Substitution series for a minibinder against Aeromicrobium thiamine-phosphate synthase

The target is thiamine-phosphate synthase from Aeromicrobium, with the sequence: MSGVPDLRLYLVTDPSFGADLRRVVVPAVEGGVTCVQVRDKQATPAEVEAQVKLLRDALVGSGVPVLANDHVVPGADGVHGGRADAHPTVLRSAAGPDAVVGWSVDTLAQLDDASALAACTYLAVSPVHDTPTKHDTAPAFGLAGVASVTARVGGRLPVVGIGGLDETTAGPAVRAGLDGVAVVRAVGADPDPRAAAARLRRVVDVALAARREDVSA

The starting design is a 68-residue minibinder: MNRADLLHLPLQEQGETLAREYLKMAGYAVGGTEEFRASSPEDRARAQAFYDSVVRNYIRYQRRLARQ

Predicted starting complex, target first:
Amino acid sequence: MSGVPDLRLYLVTDPSFGADLRRVVVPAVEGGVTCVQVRDKQATPAEVEAQVKLLRDALVGSGVPVLANDHVVPGADGVHGGRADAHPTVLRSAAGPDAVVGWSVDTLAQLDDASALAACTYLAVSPVHDTPTKHDTAPAFGLAGVASVTARVGGRLPVVGIGGLDETTAGPAVRAGLDGVAVVRAVGADPDPRAAAARLRRVVDVALAARREDVSA
Amino acid sequence: MNRADLLHLPLQEQGETLAREYLKMAGYAVGGTEEFRASSPEDRARAQAFYDSVVRNYIRYQRRLARQ
């Protein structure tokens, strides 16, 4: 599909990956990561731009896009925002017609915004599962919520999920309707990010194949 | 100027308005301001290049929509 990135295994960076993001991101891409987002809420625009350039240079020839979180960044392949960020039509206008534009969905009501959806390349259901350390955040969608979102989207856009996804939870989430999974620590905190990415990618690929067989019979 | 008034302007002017608003939101100094004038030559060049990019991107996107 022209213009739509491969979203099967989507790595979102975190400052905990260390000062040189390549130490995690490059092995992770070698293992099977298909899309990367640079995310650092404390970084200046210039710092995010530098990290995007660092990773794009390191990933040249891989076909793996590098997106920026919250704001359009020069040199990035696209941008990912949420409900508290600039509206997707603003992000699209600033990034141009060929950029990847992603949008976090944390409430079903966002799916009623036709102009936002038309400006997006993909959606991200957030969060899919609660984490052990969360006590007062918005409720997770769960698998039923994922199925509701993907049914409402009706194939118009690819849908990924983030939040509480790992080697054990990704398969059921993909079978519920996700086209891919986004992770931070499931890959980035593993002592061997290449192997962690490979295991998770296998889970996603198996679940996608099973879902296709059920539909096509 | 409100959004409705902007839509009656040429695409170039629409794009320039968005670019100024977006640069402020993203933390870049905007041309014609005291902040821009006080910026280093390198920072001014970066802000100008980003501004020009947003204007081009806006025009390209609006033209894509008009063909739909």

All structures here are predicted, and every outcome is computed from the modelled interface rather than measured.

The first step, with the starting design as the current lead, changes binder Phe50 to Leu and Arg64 to Trp, both in helix 4. Phe50 rests on target Val72 and Pro74, while Arg64 lies against target Pro97 and forms a salt bridge with Asp98. The pair is predicted to be damaging. The variant cannot be placed reliably on the target, so its contacts are unknown, but a smaller hydrophobic side chain and a lost charge pair could both contribute.

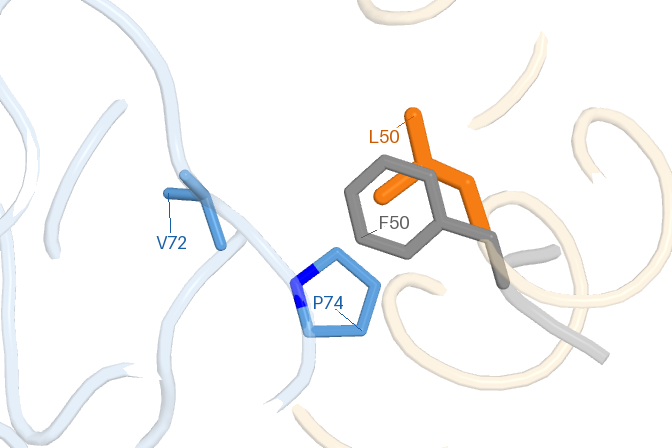
Binder Phe50 to Leu beside target Val72 and Pro74, with the old side chain in gray, the new one in orange and target residues in blue. Dashes in these pictures mark polar contacts in a single prediction; the text counts only contacts that most of the models share.

Step 2 combines Tyr22 to Phe in helix 2 with Tyr61 to Thr in helix 4. Tyr22 hydrogen-bonds to the backbone of target Val72 and touches Val72, Val90 and Ala94; Tyr61 covers target Arg92, Ser93 and Pro97. The predicted effect is severely damaging, and no dependable binding mode emerges. Phe lacks the hydroxyl for the hydrogen bond and Thr lacks the broad ring, so either loss may be responsible.

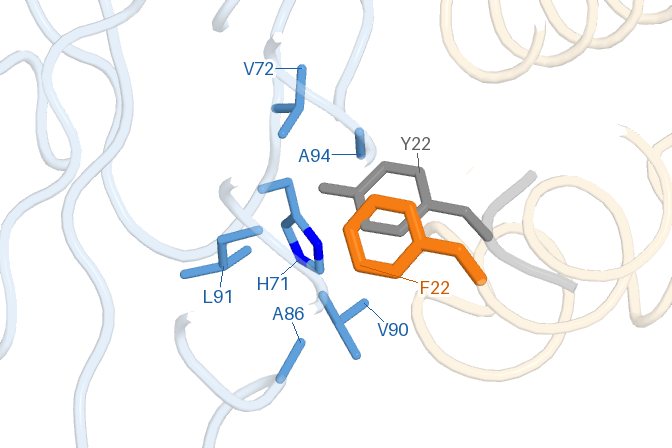
Binder Tyr22 to Phe among target Val72, Val90, Leu91 and Ala94.

Step 3 makes two helix 4 substitutions, Arg46 to His and Tyr61 to Asp. Arg46 only grazes target Glu49, whereas Tyr61 spans target Arg92, Ser93 and Pro97. This too is predicted to be highly damaging, with the binder's position left uncertain. Both variants that remove the ring at position 61 fare badly, which suggests that it matters, although neither changes it alone.

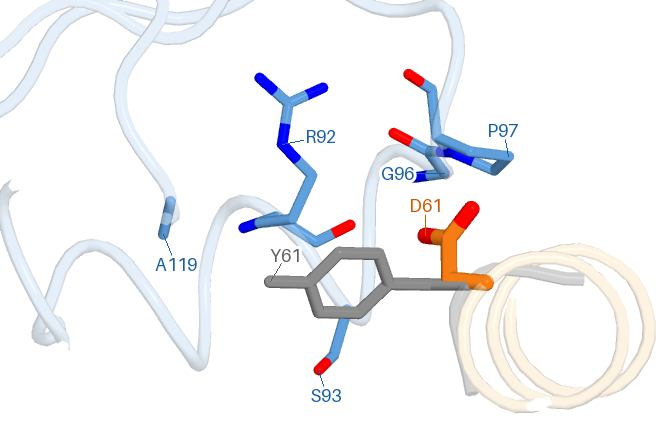
Binder Tyr61 to Asp, overlaid on the earlier pose, near target Arg92, Ser93 and Pro97.

In step 4, Arg46 to Glu accompanies Arg64 to Trp, replacing the arginines that lie near target Glu49 and Asp98, respectively. The combination is predicted to be strongly damaging and yields no trustworthy complex. The setback exceeds that of step 1, which shares Trp64, perhaps because an acid at binder position 46 repels target Glu49.

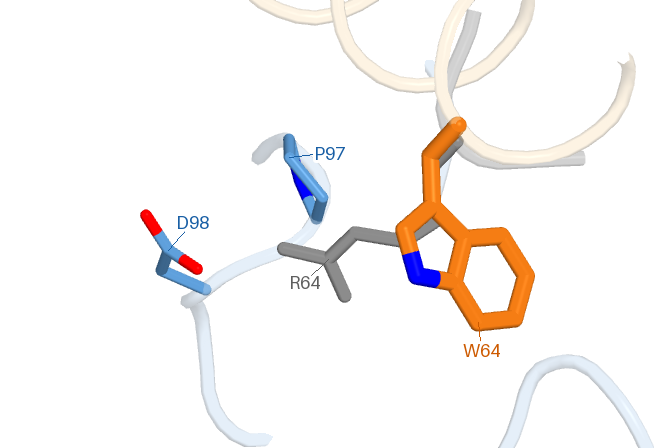
Binder Arg64 to Trp, overlaid on the earlier pose, beside target Pro97 and Asp98.

Step 5 introduces Leu18 to Ile in helix 2 and Asn57 to Asp in helix 4. Leu18 touches target Ser93. Asn57 sits against target Ala94, Ala95 and Gly96 and hydrogen-bonds to the backbone of both alanines. A severely damaging effect is predicted, and the new contacts cannot be assigned. Asp cannot donate hydrogen bonds to backbone carbonyls as an amide can, and the branched Ile suits a helix less well than Leu, so both are plausible causes.

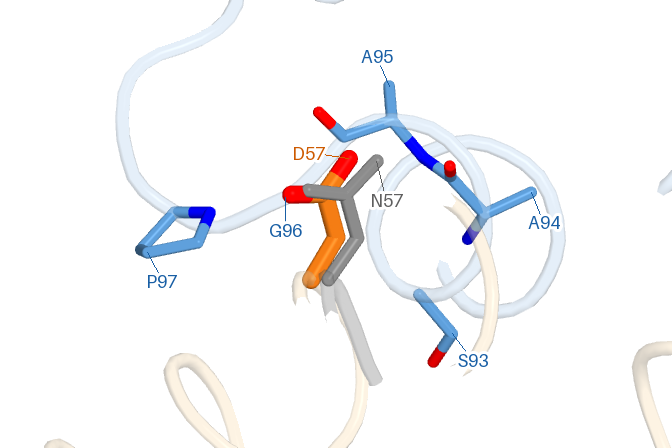
Binder Asn57 to Asp, overlaid on the earlier pose, near target Ala94, Ala95 and Gly96.

Step 6 is a single substitution, Gln62 to Lys, at a helix 4 position in marginal contact with target Ser93. It is predicted to be highly damaging, and the binder no longer has a well-defined placement. So slight an original contact does not explain so large an effect.

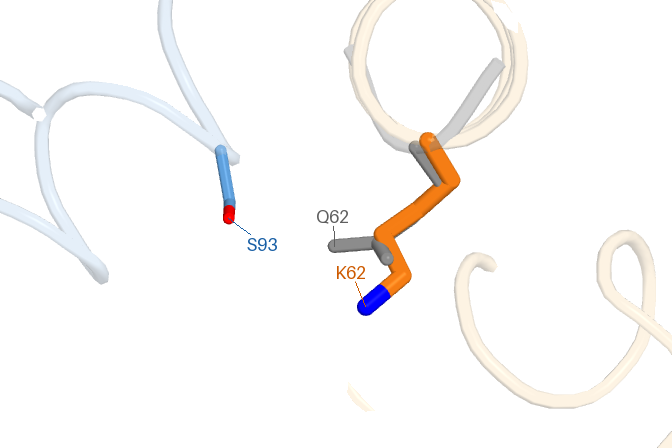
Binder Gln62 to Lys, overlaid on the earlier pose, near target Ser93.

Step 7 changes Tyr22 to Trp and Asn57 to Trp. Both original residues hydrogen-bond to the target backbone, the tyrosine at Val72 and the asparagine at Ala94 and Ala95. The prediction is again strongly damaging, without a reliable bound structure. The bulky indoles probably cannot reproduce those bonds in the space available. The starting design remains the current lead.

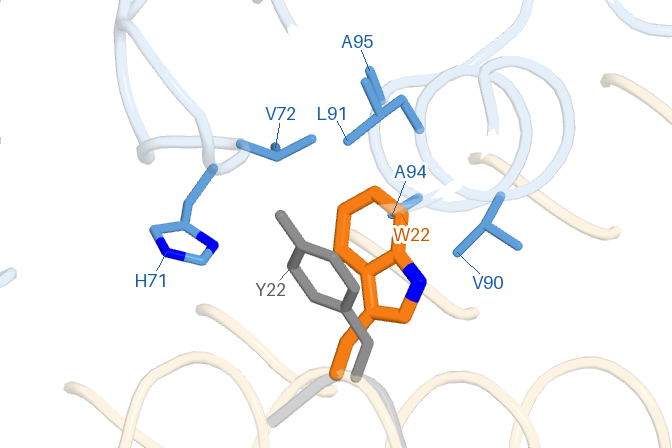
Binder Tyr22 to Trp, overlaid on the earlier pose, among target Val72, Val90, Leu91 and Ala94.

Step 8 pairs Arg3 to Leu in helix 1 with Ser53 to Met in helix 4. Neither original residue has a consistent contact with the target. The pair is predicted to be strongly advantageous, and this variant becomes the current lead. Leu3 settles on target Thr89 and Val90, Met53 reaches target Pro74, and binder Met25 gains a backbone hydrogen bond to target His71. The two nonpolar side chains likely extend the interface over exposed hydrophobic surface, though their separate shares are unknown.

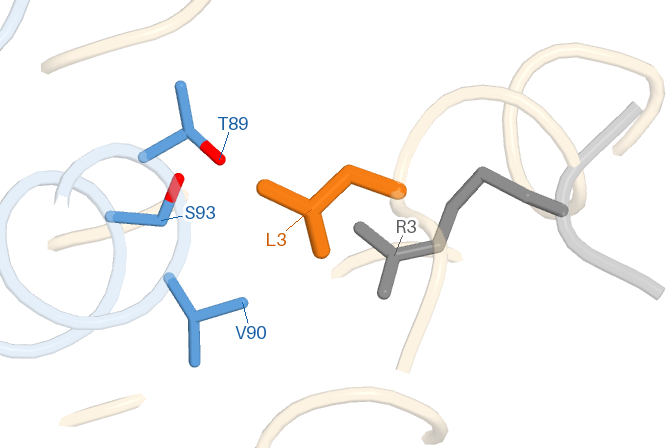
Binder Arg3 to Leu, with the old binder overlaid on the new pose, beside target Thr89, Val90 and Ser93.

Step 9 tests Ala26 to Leu in helix 2 and Arg60 to Met in helix 4. Ala26 touches target His71, and Arg60 lies on target Pro97 while pairing with Asp98. The substitutions are predicted to be tolerated, with essentially no change, and are not carried forward. Leu26 and Met60 keep the packing, but the Arg60 salt bridge disappears, as do the Met25 hydrogen bond and a salt bridge from binder Arg46 to target Glu49. These polar contacts appear dispensable, unless the new nonpolar side chains compensate for them.

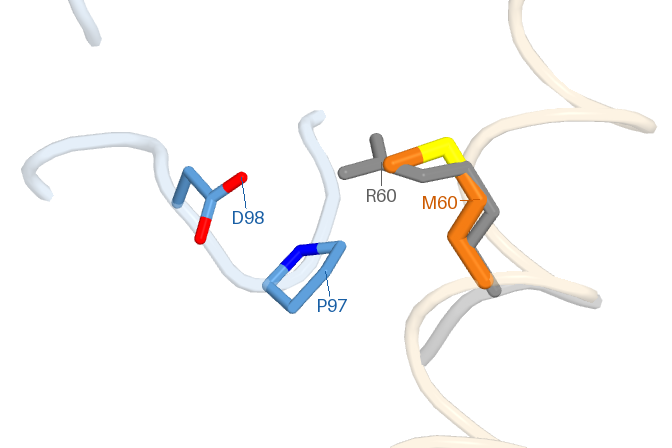
Binder Arg60 to Met beside target Pro97 and Asp98.

In step 10, Phe50 to Gln joins Tyr58 to His, both in helix 4. Phe50 contacts target Val72 and Pro74; Tyr58 leans on target Ser93, and their backbones share a hydrogen bond. The variant is predicted to be damaging. Gln50 hydrogen-bonds to the backbone of target Val72 but gives up the packing, while His58 keeps the earlier contacts and adds a hydrogen bond to Ser93. Nearby packing shifts, with binder Leu3 and Tyr22 leaving target Val90 and binder Leu18 reaching it. The added hydrogen bonds apparently do not repay the disturbed hydrophobic contact.

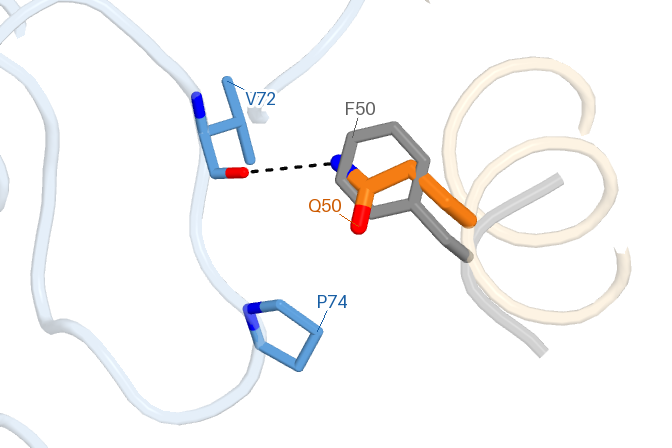
Binder Phe50 to Gln beside target Val72 and Pro74.

Step 11 makes two loop substitutions, Gly31 to Pro and Ser39 to Leu, at positions with no persistent target contact. Together they are predicted to be advantageous, and both enter the current lead. Neither new residue engages the target, and the hydrogen bond from binder Met25 to target His71 is lost, so the contacts do not account for the gain. Proline may stiffen its loop, but its effect is not separated from that of Leu39.

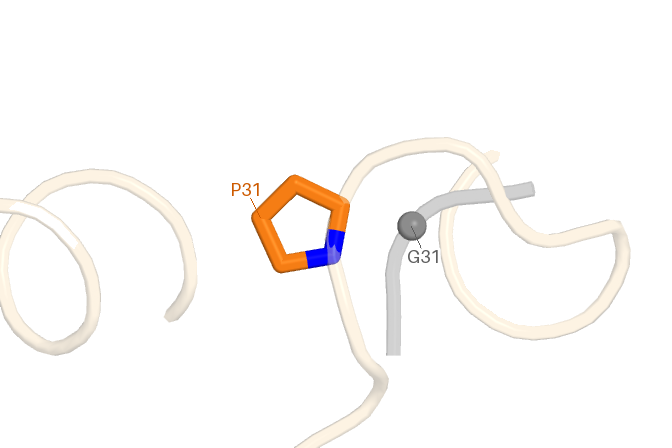
Binder Gly31 to Pro, with no target residue near enough to be drawn.

Step 12 changes only Leu23 to Asn, at a helix 2 position that does not regularly meet the target. An advantageous effect is predicted, and the current lead takes on Asn23. The new residue also stays out of the interface. Binder Met25 regains its backbone hydrogen bond to target His71 and leaves Ala86, while binder Phe50 loses contact with target Val72. The benefit is presumably indirect, perhaps a small adjustment in how helix 2 sits.

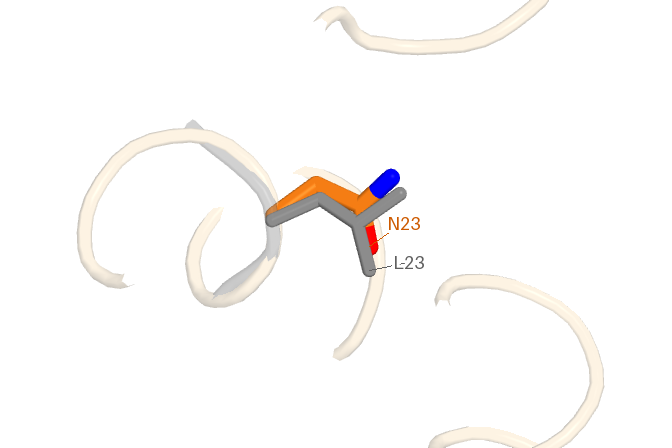
Binder Leu23 to Asn, with no target residue within drawing range.

Step 13 combines Tyr28 to Phe, in a loop touching target Pro45, with Val54 to Phe, in helix 4 against target Ala94. The result is predicted to be severely damaging. Phe28 still meets Pro45, and Phe54 spreads over target Val90, Ser93 and Ala94. However, binder Leu3 loses target Thr89 and Val90, and binder Leu18 loses target Ser93. The larger ring at position 54 may crowd these neighbors off the target, although a cost from removing the Tyr28 hydroxyl cannot be excluded.

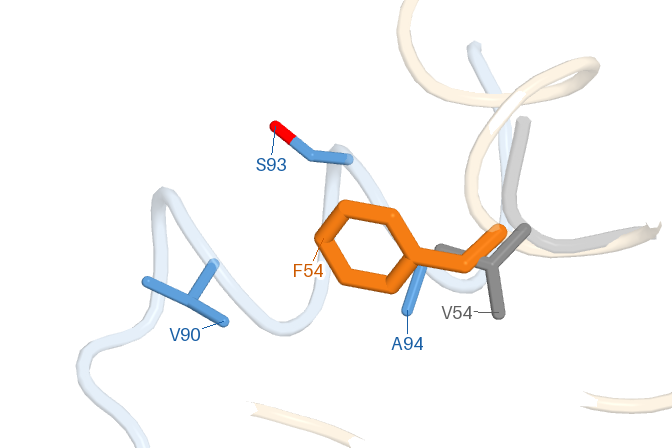
Binder Val54 to Phe beside target Val90, Ser93 and Ala94.

Step 14 applies Tyr22 to Phe with Tyr58 to Ser. In the current lead, Tyr22 bonds to the backbone of target Val72 and nestles among Val72, Val90, Leu91 and Ala94, while Tyr58 lies against target Ser93. This pair is predicted to be highly damaging. Phe22 retains the packing without the hydrogen bond, and Ser58 retains its backbone hydrogen bond without the packing. Binder Met25 and Ala26 also part from target His71. Taken with step 2, this suggests that the Tyr22 hydroxyl helps position helix 2, although neither step isolates it.

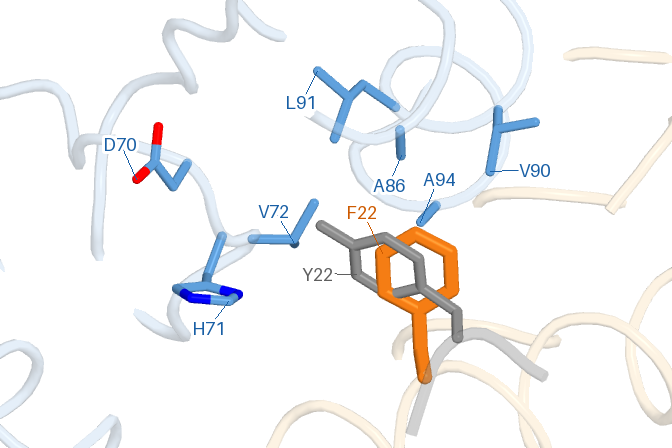
Binder Tyr22 to Phe among target His71, Val72, Val90, Leu91 and Ala94.

Step 15 introduces Met25 to Tyr in helix 2 and Arg46 to Met. Met25 has its backbone hydrogen bond to target His71, and binder Arg46 touches target Ala46 and pairs with Glu49. The predicted outcome is damaging. Tyr25 hydrogen-bonds to the backbone of target Asp70 and Ala86 and rests on His71 and Ala86, whereas Met46 keeps only the contact with target Ala46. The missing salt bridge may contribute, but its loss is tolerated in step 9, so the contacts give no clear explanation.

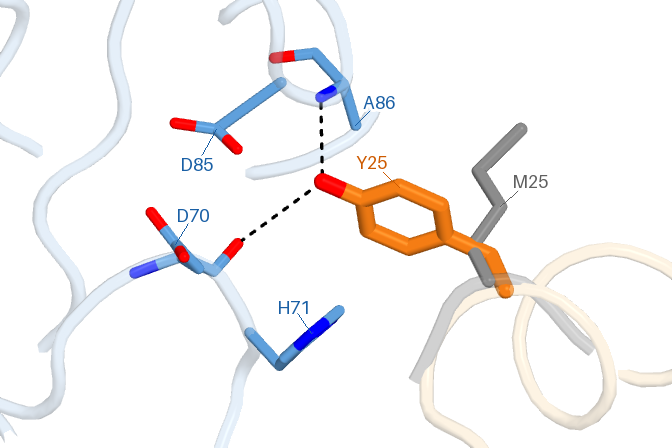
Binder Met25 to Tyr near target Asp70, His71, Asp85 and Ala86.

In step 16, Leu3 to Arg restores a starting residue, alongside Met25 to Arg. Leu3 covers target Thr89 and Val90, and Met25 bonds to target His71. The substitutions are predicted to be damaging. Arg3 makes no lasting contact, and Arg25 touches target Ala86 without the His71 bond; binder Tyr28 gains a hydrogen bond to target Glu49. As in step 8, the result fits a preference for a nonpolar residue at position 3, though Arg25 may share the cost.

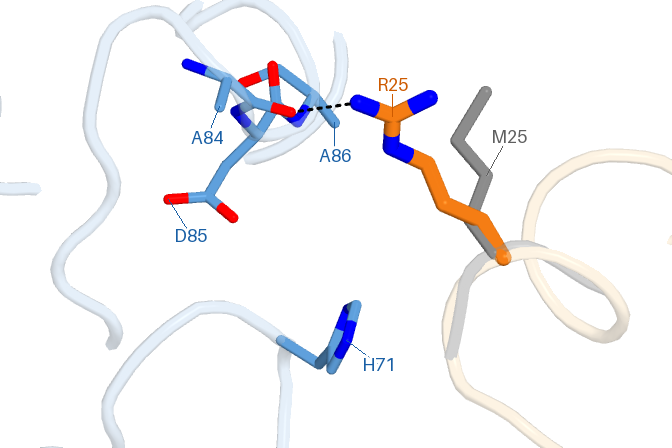
Binder Met25 to Arg near target His71, Ala84, Asp85 and Ala86.

Step 17 changes Met53 to Arg and Tyr61 to Phe. Met53 sits on target Pro74, and Tyr61 on target Arg92 and Pro97. A strongly damaging effect is predicted, and the complex is too uncertain for contacts to be read. A charged side chain may suit the proline surface poorly, or the Tyr61 hydroxyl may matter in addition to its ring.

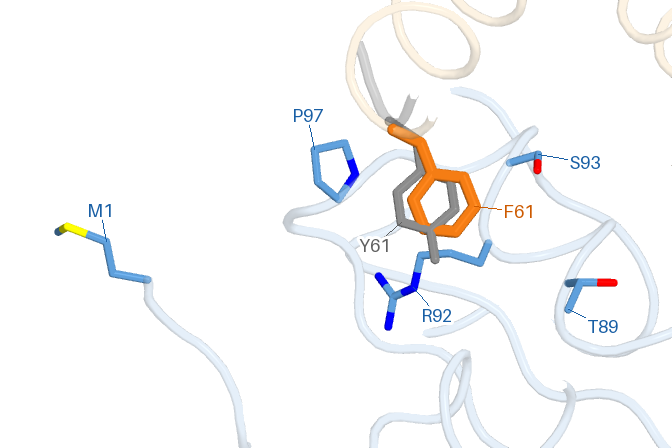
Binder Tyr61 to Phe near target Arg92, Ser93 and Pro97.

The best design overall is the variant from step 12, which carries Arg3 to Leu, Leu23 to Asn, Gly31 to Pro, Ser39 to Leu and Ser53 to Met. Its interface is modelled with confidence, and it is predicted to be far better than the starting design.

Its sequence is: MNLADLLHLPLQEQGETLAREYNKMAGYAVPGTEEFRALSPEDRARAQAFYDMVVRNYIRYQRRLARQ

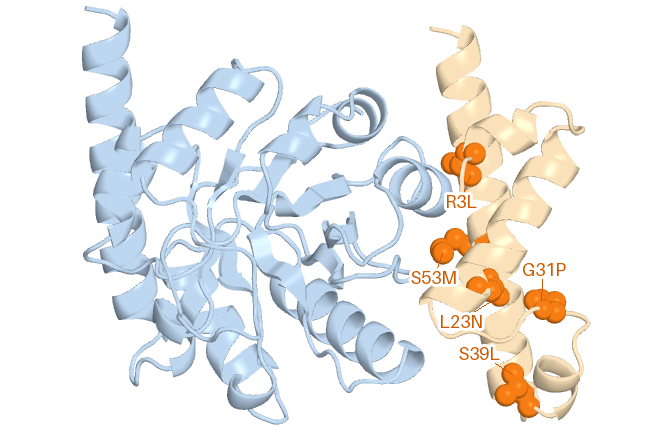
The whole final complex, with the target in pale blue, the binder in pale orange and side chains that differ from the start as orange spheres.

The predictions favor a binder that covers the target's nonpolar surface while hydrogen-bonding to its exposed backbone. At the center, binder Tyr22 sets its ring among target Val72, Val90, Leu91 and Ala94 and bonds to the Val72 backbone, and binder Asn57 offers an amide to the backbone of target Ala94 and Ala95. Hydrophobic side chains are favored around them: Leu3 on target Thr89 and Val90, Leu18 on target Ser93, Phe50 and Met53 on target Pro74, and a compact Val54 on target Ala94. Binder Tyr58 and Tyr61 supply broad rings against target Ser93, Arg92 and Pro97. Binder arginines complement target Glu49 and Asp98, although Arg60 appears replaceable. Away from the interface, the predictions prefer Asn23 and the pairing of Pro31 with Leu39.

The predictions argue against polar or charged residues at binder positions 3, 50 and 53, extra bulk at 54, Lys at 62, Trp at 64, and replacement of Asn57 or the tyrosines at 22, 58 and 61. Most of these preferences come from paired substitutions and are therefore tentative for any single position. Additional hydrogen bonds or a larger side chain do not in themselves improve a modelled design, particularly when existing hydrophobic packing is given up in exchange.